# Antibody Fv mutants against a DUF1843 domain-containing protein

The target is a DUF1843 domain-containing protein: MENESTLEHETTLEHALDVAKANHKQAQKLLEQAIAANASGDVTDQRVEQLRGLLTVATEDLQRVMREQ

The starting Fv, with VH and VL each numbered sequentially: VH: QVQLQQSGPRLVRPSQTLSLTCAISGDSVSSSDIYWSWIRQSPSRGLEWLGRTYKISRWKNDYAVSVKSRITVNPDTSRNQFTLQLNSVTPEDTALYYCARESAESSGLLSNYFDYWGQGTLVTVSS VL: QSALTQPASVSGSPGQSITISCTGTSSDDLFLMFVNWYQQHPDKAPKVLLYEASKRPSGVSSRFSGSKSGNTASLTISGLQAEDQADYHCSSETDNDNWVFGGGTKLTVL

Co-folded model of the target and the binder:
Amino acid sequence: MENESTLEHETTLEHALDVAKANHKQAQKLLEQAIAANASGDVTDQRVEQLRGLLTVATEDLQRVMREQ
Amino acid sequence: QVQLQQSGPRLVRPSQTLSLTCAISGDSVSSSDIYWSWIRQSPSRGLEWLGRTYKISRWKNDYAVSVKSRITVNPDTSRNQFTLQLNSVTPEDTALYYCARESAESSGLLSNYFDYWGQGTLVTVSS
Amino acid sequence: QSALTQPASVSGSPGQSITISCTGTSSDDLFLMFVNWYQQHPDKAPKVLLYEASKRPSGVSSRFSGSKSGNTASLTISGLQAEDQADYHCSSETDNDNWVFGGGTKLTVL
């Protein structure tokens, strides 16, 4: 059982690219939904801009993880 | 300058509805880009966000999945307050309940945080 | 829903630096870029220390700093002082406009 932290660390590293891809895809989905909701008055302009920032950060993170592979 | 003052009963019987009120001064419950939340805290589960109300073109709510079937958060613009109703309570709902304002430090692209909190109301659910 | 995991307790001596971790699952890693940290003294409401992983609101001491690496956000308190003895909570939003909190960390200053 003393090796559980090592296995968790290795599992995290094995999935780093999969996580970065999932995060990027989710950020795209959230932004698209927010833009549509903003057009109908259900989401503020500020929230749309926050989610644009989130997508930018997720994109940069994915690019960095891809370079490190 | 913003202050949140809580009120409501501190003892609720199982199966009844827990009701709390948060009165706002120094801001309006209908302010744009401001979200009004209820958060509770217990020794076993720590801080737990329950839900919020906010106004865009119309009033909207977001609720935590764990309480979504039992919770209602309502604004009251005439009294400048918002309320929590949590139906069908059990002893597991015993907690210190806070209301909180959720807003951004600055305009821009970044997530919100809870910048003002009420004083807390300890609610015990017991027969 | 994904949990944010914090150590239950940490301790340090005055003048030392300590670090408190906040670890998410794969579904929460995106929002750890926007993790918030709250300090809570006994019988008081939480007070925001950091937002967006590392930014300090006005009036928060520069002894509090934050970082994020992978699925872990970290709060570092340098120059530890007695008044830093408190509970510390991390939080982030989820993809469905919910908030989640870590389990909290009790900091003891020896």
């Amino acid at each position: 059982m003393e090796n559980e932290s090592t296995l968790e660390h290795e599992t995290t590293l094995e999935h780093a690219l999969d996580v970065a891809k999932a995060n990027h895809k989710q950020a795209q989905k959230l932004l698209e939904q927010a833009i549509a909701a903003n057009a109908s008055g259900d989401v503020t302009d500020q929230r749309v801009e926050q989610l644009r920032g989130l997508l930018t950060v997720a994109t940069e993170d994915l690019q960095r993880v891809m370079r490190e592979q | 300058q913003v202050q949140l003052q809580q009120s409501g009963p501190r003892l609720v019987r199982p199966s009844q509805t827990l009701s709390l009120t948060c009165a706002i001064s120094g801001d309006s419950v209908s302010s744009s880009d401001i979200y009004w939340s209820w958060i509770r805290q217990s020794p076993s589960r720590g801080l737990e966000w329950l839900g919020r109300t906010y106004k865009i073109s119309r009033w909207k709510n977001d609720y935590a999945v764990s309480v979504k079937s039992r919770i209602t958060v309502n604004p009251d613009t005439s009294r400048n307050q918002f309320t929590l109703q949590l139906n069908s309570v059990t002893p597991e709902d015993t907690a210190l309940y806070y209301c909180a304002r959720e807003s951004a430090e600055s305009s821009g692209l970044l997530s919100n945080y809870f910048d003002y909190w009420g004083q807390g109301t300890l609610v015990t659910v017991s027969s | 829903q994904s949990a944010l995991t914090q150590p239950a307790s940490v301790s340090g001596s005055p003048g030392q630096s300590i670090t408190i971790s906040c670890t998410g699952t794969s579904s929460d890693d995106l929002f750890l870029m926007f993790v918030n940290w709250y300090q809570q003294h006994p019988d008081k409401a939480p007070k925001v220390l950091l937002y967006e992983a590392s930014k300090r609101p006005s009036g928060v001491s520069s002894r509090f700093s934050g970082s994020k690496s992978g699925n872990t956000a970290s709060l570092t308190i340098s120059g530890l002082q007695a008044e830093d003895q408190a509970d510390y909570h991390c939080s982030s939003e989820t993809d469905n406009d919910n908030w989640v909190f870590g389990g909290g960390t009790k900091l003891t200053v020896l």

All structures and outcomes here are computed predictions, and none has been tested by experiment.

## VH Ser107→Tyr / VL Leu30→Asn

What happens when CDR-H3 gains an aromatic ring and a CDR-L1 leucine turns polar?

Prediction: The pair is computed to be unfavorable, so the starting Fv remains the working design. Neither it nor the mutant can be placed reliably on the target, which leaves no contacts to explain the result.

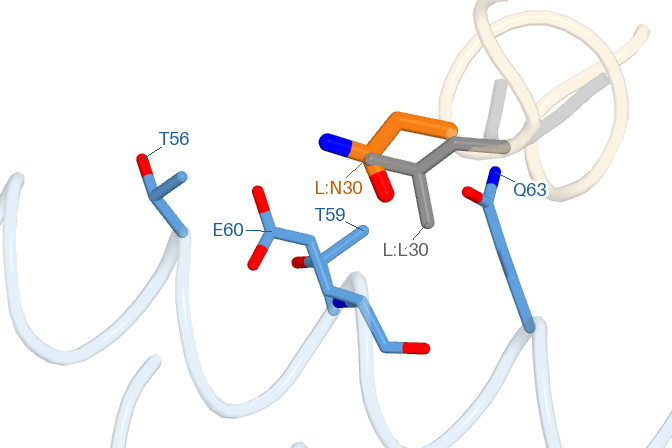
VL Leu30→Asn near target Thr56, Thr59, Glu60 and Gln63, with the old binder laid onto the new pose (old side chain gray, new one orange, target residues blue). Throughout, dashed lines are the polar contacts of just the one model drawn; the text counts only contacts that most of the models share.

## VH Arg58→Tyr / VH Gly108→Gln

Does it help to remove a positive charge from CDR-H2 while giving a CDR-H3 glycine a side chain?

Prediction: Predicted affinity falls, and both mutations are dropped. Replacing glycine restricts a loop's backbone, but with the binding geometry uncertain before and after, the cause stays open.

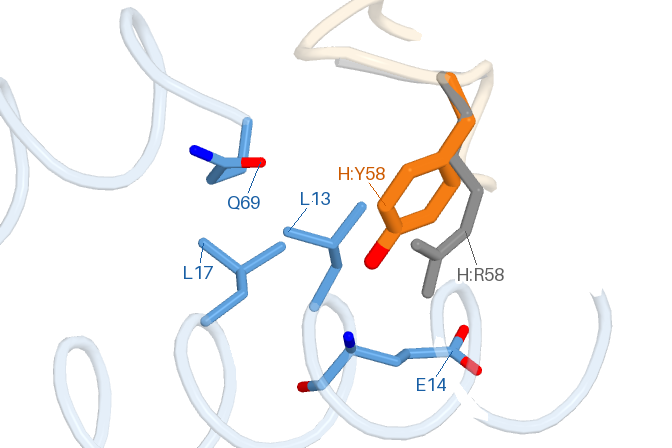
VH Arg58→Tyr near target Leu13, Glu14, Leu17 and Gln69, with the old binder overlaid on the new pose.

## VH Ser111→Glu

How does CDR-H3 take a longer, acidic side chain in place of a small hydroxyl?

Prediction: The mutation is computed to be unfavorable, and serine stays. The loss belongs to glutamate alone, although without a dependable model of either complex its charge and size cannot be told apart as causes.

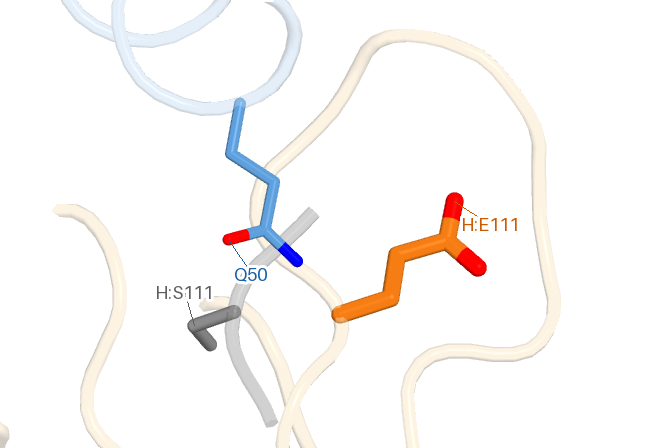
VH Ser111→Glu beside target Gln50.

## VL Met33→Ala / VL Asp95→Val

What follows from trimming a CDR-L1 methionine and making a CDR-L3 aspartate nonpolar?

Prediction: Predicted affinity is about the same, and the working design stands. The mutant's position on the target is still unresolved, so the tie says little about what these residues would do in a formed interface.

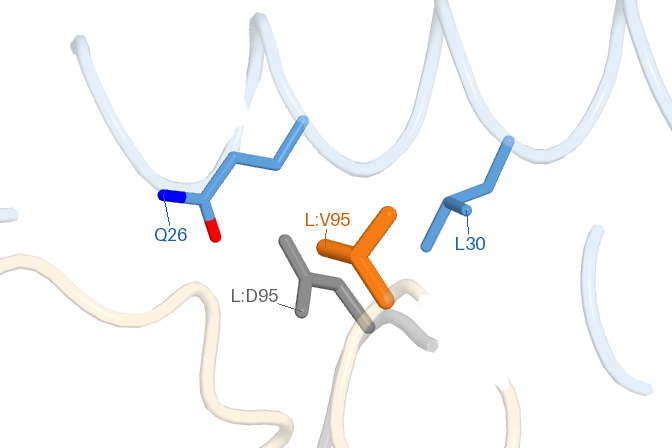
VL Asp95→Val with target Gln26 and Leu30.

## VH Asp33→Thr / VH Leu110→Phe

Is a neutral CDR-H1 residue useful alongside a bulkier, aromatic one in CDR-H3?

Prediction: This combination is computed to be unfavorable and is set aside. Neither complex is modelled with enough certainty to trace the loss to a contact.

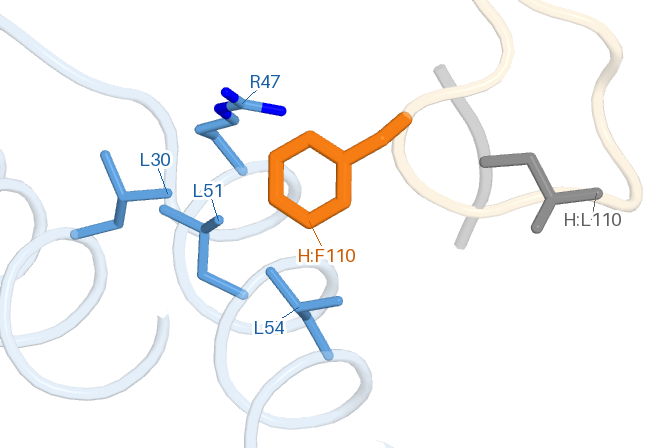
VH Leu110→Phe near target Leu30, Arg47, Leu51 and Leu54, with the old binder overlaid on the new pose.

## VH Ile56→Ala / VL Asp29→Val

What if a CDR-H2 isoleucine shrinks to a methyl group and a CDR-L1 acid becomes hydrophobic?

Prediction: Predicted affinity rises sharply, and this mutant becomes the working design. The Fv now has a well-defined placement. VH Ala56 rests against the target loop at Asp42, Val43 and Thr44, while VL Val29 grazes target Asn23 on a helix.

Alanine plausibly lets CDR-H2 approach the loop more closely than branched isoleucine can, and valine may avoid the cost of burying a charge. Because the mutations arrive together, neither can take the credit alone.

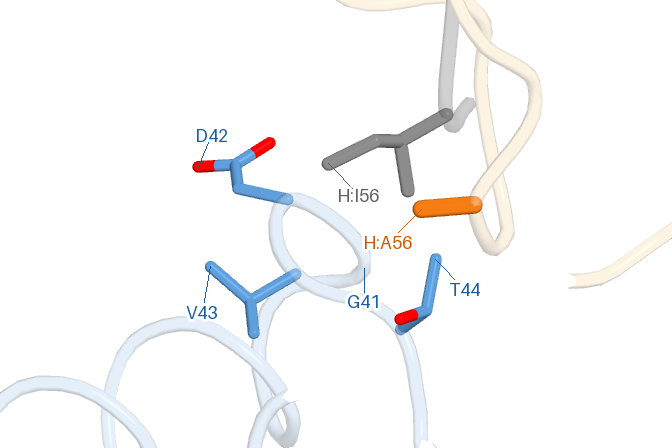
VH Ile56→Ala with target Gly41, Asp42, Val43 and Thr44.

## VL Phe34→Leu

Does this CDR-L1 position prefer an aromatic ring or a smaller aliphatic side chain?

Prediction: Leucine is computed to be favorable and joins the working design. Both side chains lie against Leu54 on a target helix. With the partner unchanged, the contacts do not explain the gain, though leucine may fit this hydrophobic spot more easily than a rigid ring.

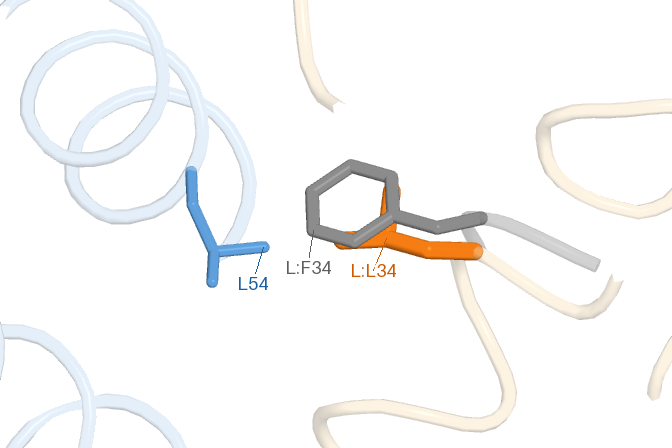
VL Phe34→Leu beside target Leu54.

## VH Ala56→Gln / VL Asp95→Lys

How does the Fv respond to a longer CDR-H2 side chain and a charge reversal in CDR-L3?

Prediction: Predicted affinity falls steeply, and neither mutation is kept. In the working design, VH Ala56 fits against target Asp42, Val43 and Thr44, and VL Asp95 hydrogen-bonds to target Gln26. The mutant can no longer be positioned reliably. Glutamine may crowd the loop, as isoleucine may have done, but losing the aspartate's hydrogen bond could also be responsible.

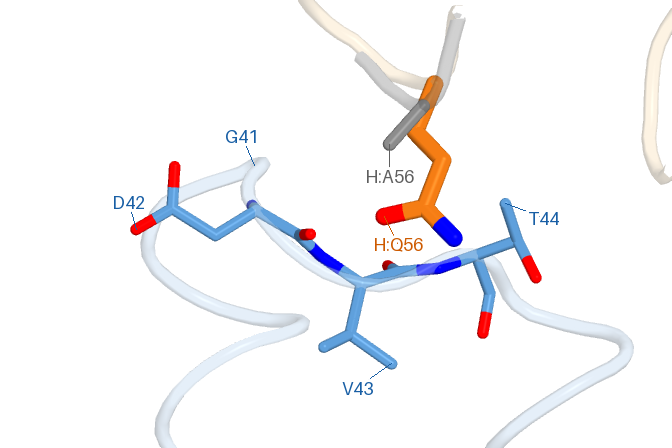
VH Ala56→Gln near target Gly41 through Thr44, with the mutant laid onto the earlier design's pose.

## VH Asp33→Leu / VH Leu110→Ser

What is the effect of adding a leucine to CDR-H1 while taking one from CDR-H3?

Prediction: The exchange is computed to be strongly unfavorable and is discarded. Beforehand, VH Asp33 lies against target Gln46 and VH Leu110 covers target Gly53; afterward, no trustworthy binding arrangement remains. A helical glycine leaves a shallow hollow that leucine can fill and serine probably cannot, though the CDR-H1 mutation may share the blame.

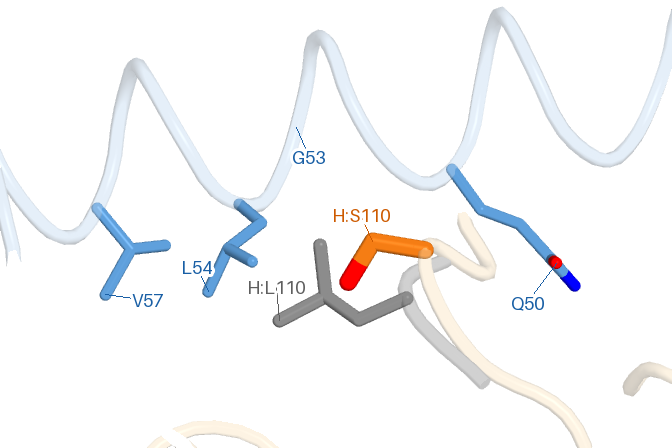
VH Leu110→Ser with target Gln50, Gly53, Leu54 and Val57.

## VH Leu110→Val / VL Asp97→Ser

Can a shorter hydrophobic residue serve in CDR-H3, with one less acid in CDR-L3?

Prediction: Predicted affinity falls, leaving the working design unchanged. VH Val110 keeps leucine's contact with target Gly53 and adds Leu54, while VL residue 97 only brushes target Arg47 in either form.

Elsewhere, VH Tyr54 and Arg58 lose hydrogen bonds to the target backbone at Asp42 and Gly41, and VH Ala56 leaves target Thr44. These losses seem to outweigh new contacts between VH Lys60 and target Asp42 and between VL Phe31 and target Leu54.

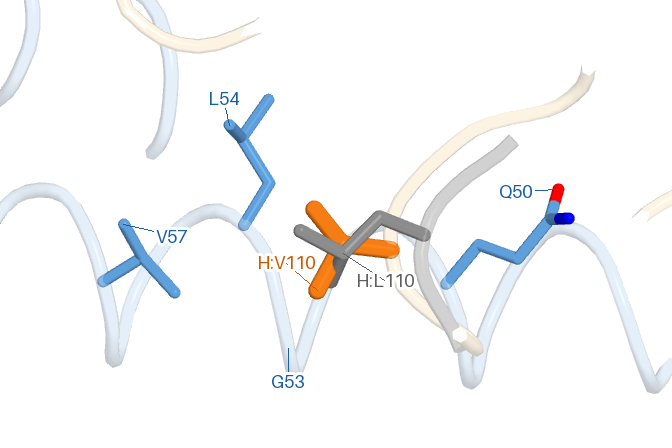
VH Leu110→Val with target Gln50, Gly53, Leu54 and Val57.

## VH Asp33→Ile / VH Tyr54→Lys

Does a lysine near the target's acidic loop residue pay off, together with isoleucine in CDR-H1?

Prediction: The pair is computed to be strongly unfavorable and is not adopted. VH Ile33 meets target Gln46 as aspartate does. VH Tyr54, however, hydrogen-bonds to the backbone of target Asp42 and leans on Thr44, whereas lysine only skims Asp42 and Val43.

The Fv shifts, separating VL Val29 from target Val19 and VL Leu30 from target Asn23 and Gln26. The contacts suggest that tyrosine helps set the orientation, although its effect is not isolated.

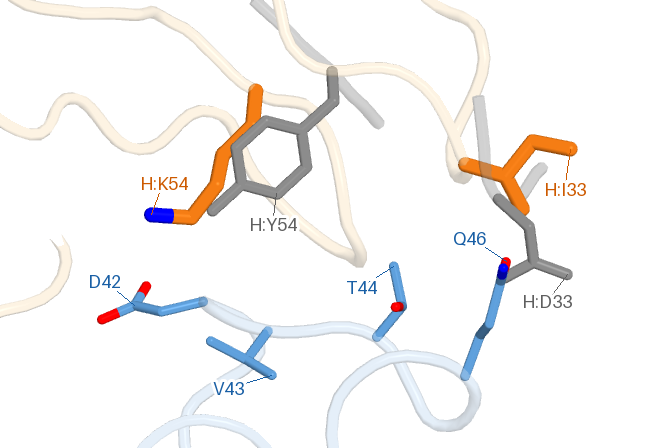
VH Asp33→Ile / VH Tyr54→Lys with target Asp42, Val43, Thr44 and Gln46.

## VH Leu110→Ile / VL Phe31→Leu

How do two conservative hydrophobic swaps, in CDR-H3 and CDR-L1, fare?

Prediction: Predicted affinity falls, so both are left behind. VH Ile110 adds target Leu54 to the existing Gly53 contact. VL Phe31 rests on target Leu30, but its replacement finds no lasting partner, and neighboring VL Leu30 loses target Ala27. The ring's reach may matter more than the extra CDR-H3 contact.

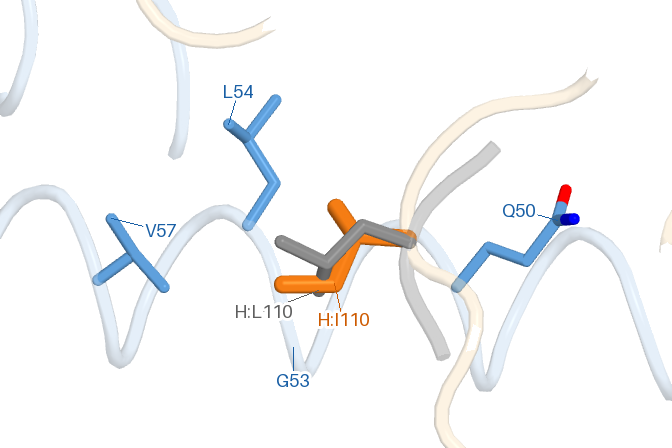
VH Leu110→Ile with target Gln50, Gly53, Leu54 and Val57.

## VH Arg58→Lys / VH Asn112→Phe

What results from keeping the CDR-H2 charge while replacing a CDR-H3 amide with a ring?

Prediction: There is a large fall in predicted affinity, and the working design stands. VH Lys58 preserves arginine's backbone hydrogen bond to target Gly41 and salt bridge to Asp42. VH Phe112 presses against target Gln46 and Gln50 but cannot make asparagine's hydrogen bond to Gln50, making it the likelier culprit.

VH Tyr54 also loses its hydrogen bond, while VH Lys60 gains a salt bridge to target Asp42. In CDR-H3, Leu109 takes over target Gly53 from Leu110.

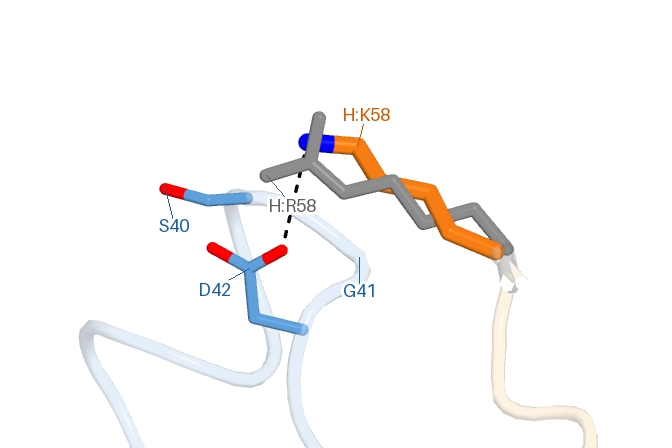
VH Arg58→Lys with target Ser40, Gly41 and Asp42.

## VH Asn112→Leu

Can a nonpolar side chain of similar size stand in for this asparagine?

Prediction: Leucine is computed to be strongly unfavorable, so asparagine stays. VH Asn112 hydrogen-bonds to target Gln50, and the mutant has no dependable placement at all. This single mutation shows that the position matters, most likely because the target's glutamine needs a polar partner.

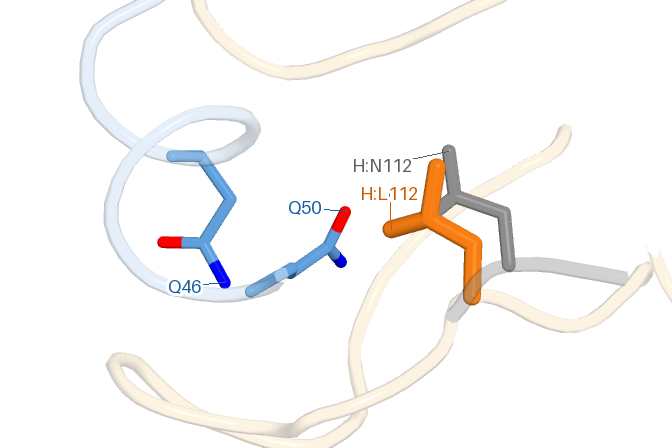
VH Asn112→Leu with target Gln46 and Gln50.

## VH Tyr54→Phe / VH Asn112→Tyr

What if CDR-H2 loses a hydroxyl while CDR-H3 gains a ring that can hydrogen-bond?

Prediction: Predicted affinity falls, and the mutant is set aside. VH Phe54 still touches target Thr44 but cannot bond to the Asp42 backbone. VH Tyr112 hydrogen-bonds to target Gln46 instead of Gln50, which may explain why this mutant suffers less than those with phenylalanine or leucine there.

VH Leu109 again displaces Leu110 from target Gly53 and also reaches target Val57, while VH Lys60 pairs with target Asp42. These gains apparently do not make up for the original contacts.

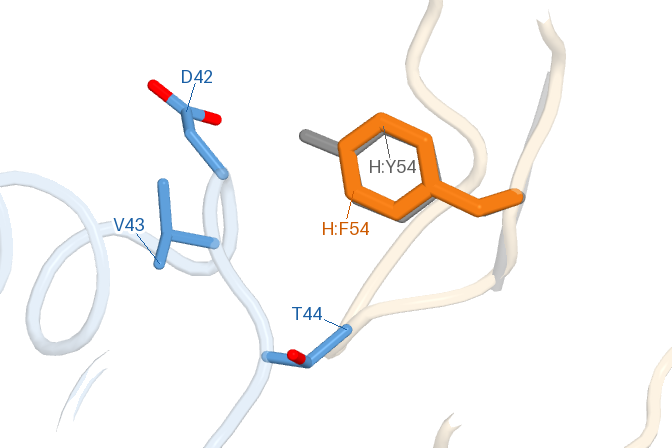
VH Tyr54→Phe with target Asp42, Val43 and Thr44.

## VH Leu109→Ser / VH Ser111→Thr

How does CDR-H3 fare with a small hydroxyl side chain on each side of Leu110?

Prediction: The pair is computed to be favorable and enters the working design. Both positions make only glancing contact with target Gln50, before and after. VH Lys60 gains a salt bridge to target Asp42, and VL Met33 loses target Val57.

That salt bridge also appears in unfavorable mutants, so the contacts give no clear explanation. One possibility is that the new residues better support the bound shape of CDR-H3.

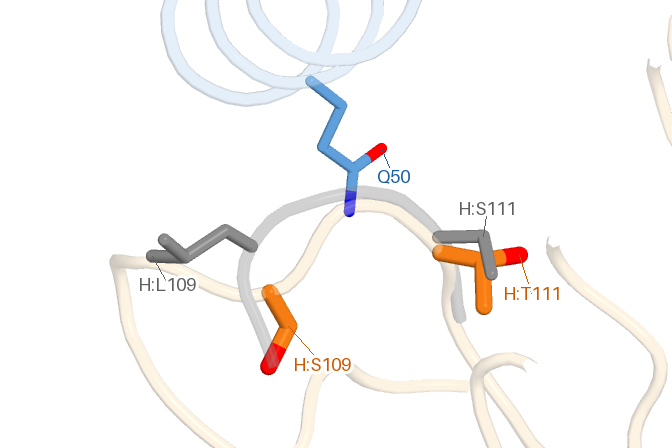
VH Leu109→Ser / VH Ser111→Thr beside target Gln50.

## VL Val29→Pro / VL Phe31→Met

Does CDR-L1 benefit from a stiffer backbone and a flexible side chain in place of its ring?

Prediction: Predicted affinity falls, and neither mutation is retained. VL Pro29 keeps valine's contact with target Val19, but VL Met31 does not hold phenylalanine's place on target Leu30. This echoes leucine at VL position 31 and suggests that the ring is useful, though proline may contribute to the loss.

Elsewhere, the VH Lys60 salt bridge disappears, VH Tyr35 gains a hydrogen bond to target Thr44, and VL Met33 moves from target Asp61 to Val57.

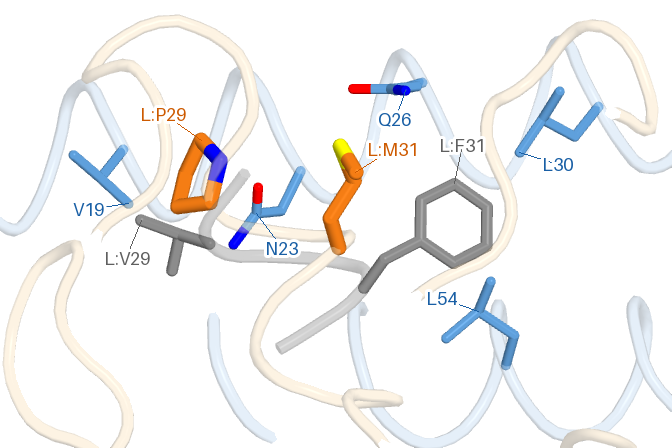
VL Val29→Pro / VL Phe31→Met with target Val19, Asn23, Gln26, Leu30 and Leu54.

## What the predictions favor against this target

The best design overall carries VH Ile56→Ala / VH Leu109→Ser / VH Ser111→Thr / VL Asp29→Val / VL Phe34→Leu. Its predicted affinity is far above that of the starting Fv, and its interface is modelled with confidence.

Its sequence: VH: QVQLQQSGPRLVRPSQTLSLTCAISGDSVSSSDIYWSWIRQSPSRGLEWLGRTYKASRWKNDYAVSVKSRITVNPDTSRNQFTLQLNSVTPEDTALYYCARESAESSGSLTNYFDYWGQGTLVTVSS VL: QSALTQPASVSGSPGQSITISCTGTSSDVLFLMLVNWYQQHPDKAPKVLLYEASKRPSGVSSRFSGSKSGNTASLTISGLQAEDQADYHCSSETDNDNWVFGGGTKLTVL

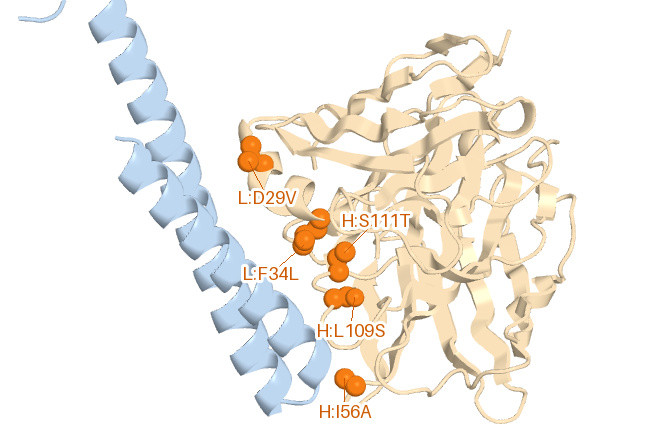
The whole final complex, with the target pale blue, the binder pale orange and side chains that differ from the start shown as orange spheres.

At the target loop from Ser40 to Thr44, the predictions favor a close approach by CDR-H2. Small VH Ala56 fits against target Asp42 and Val43, and the VH Tyr54 hydroxyl bonds to the Asp42 backbone. VH Ser57 and Arg58 make backbone hydrogen bonds with target Gly41, while positively charged VH Arg58 and Lys60 pair with target Asp42.

Along the helices, they favor hydrophobic side chains of particular shapes: VH Leu110 over target Gly53, VL Leu30 and Leu34 against target Leu54, VL Val29 on target Val19, and aromatic VL Phe31 on target Leu30. Polar target residues are met by polar partners, most clearly Gln50 by VH Asn112, but also Gln46 by VH Asp33, Arg47 by VL Glu93 and Gln26 by VL Asp95. Serine and threonine are favored together at VH positions 109 and 111.

The predictions argue against a nonpolar residue at VH position 112 and, in the starting Fv, glutamate at VH position 111. Less directly, because the evidence comes from paired mutations, they discourage bulk at VH position 56 and replacement of VH Tyr54, VH Leu110 or VL Phe31. Added packing is generally a poor predicted trade for the hydrogen bonds to the target's loop and Gln50.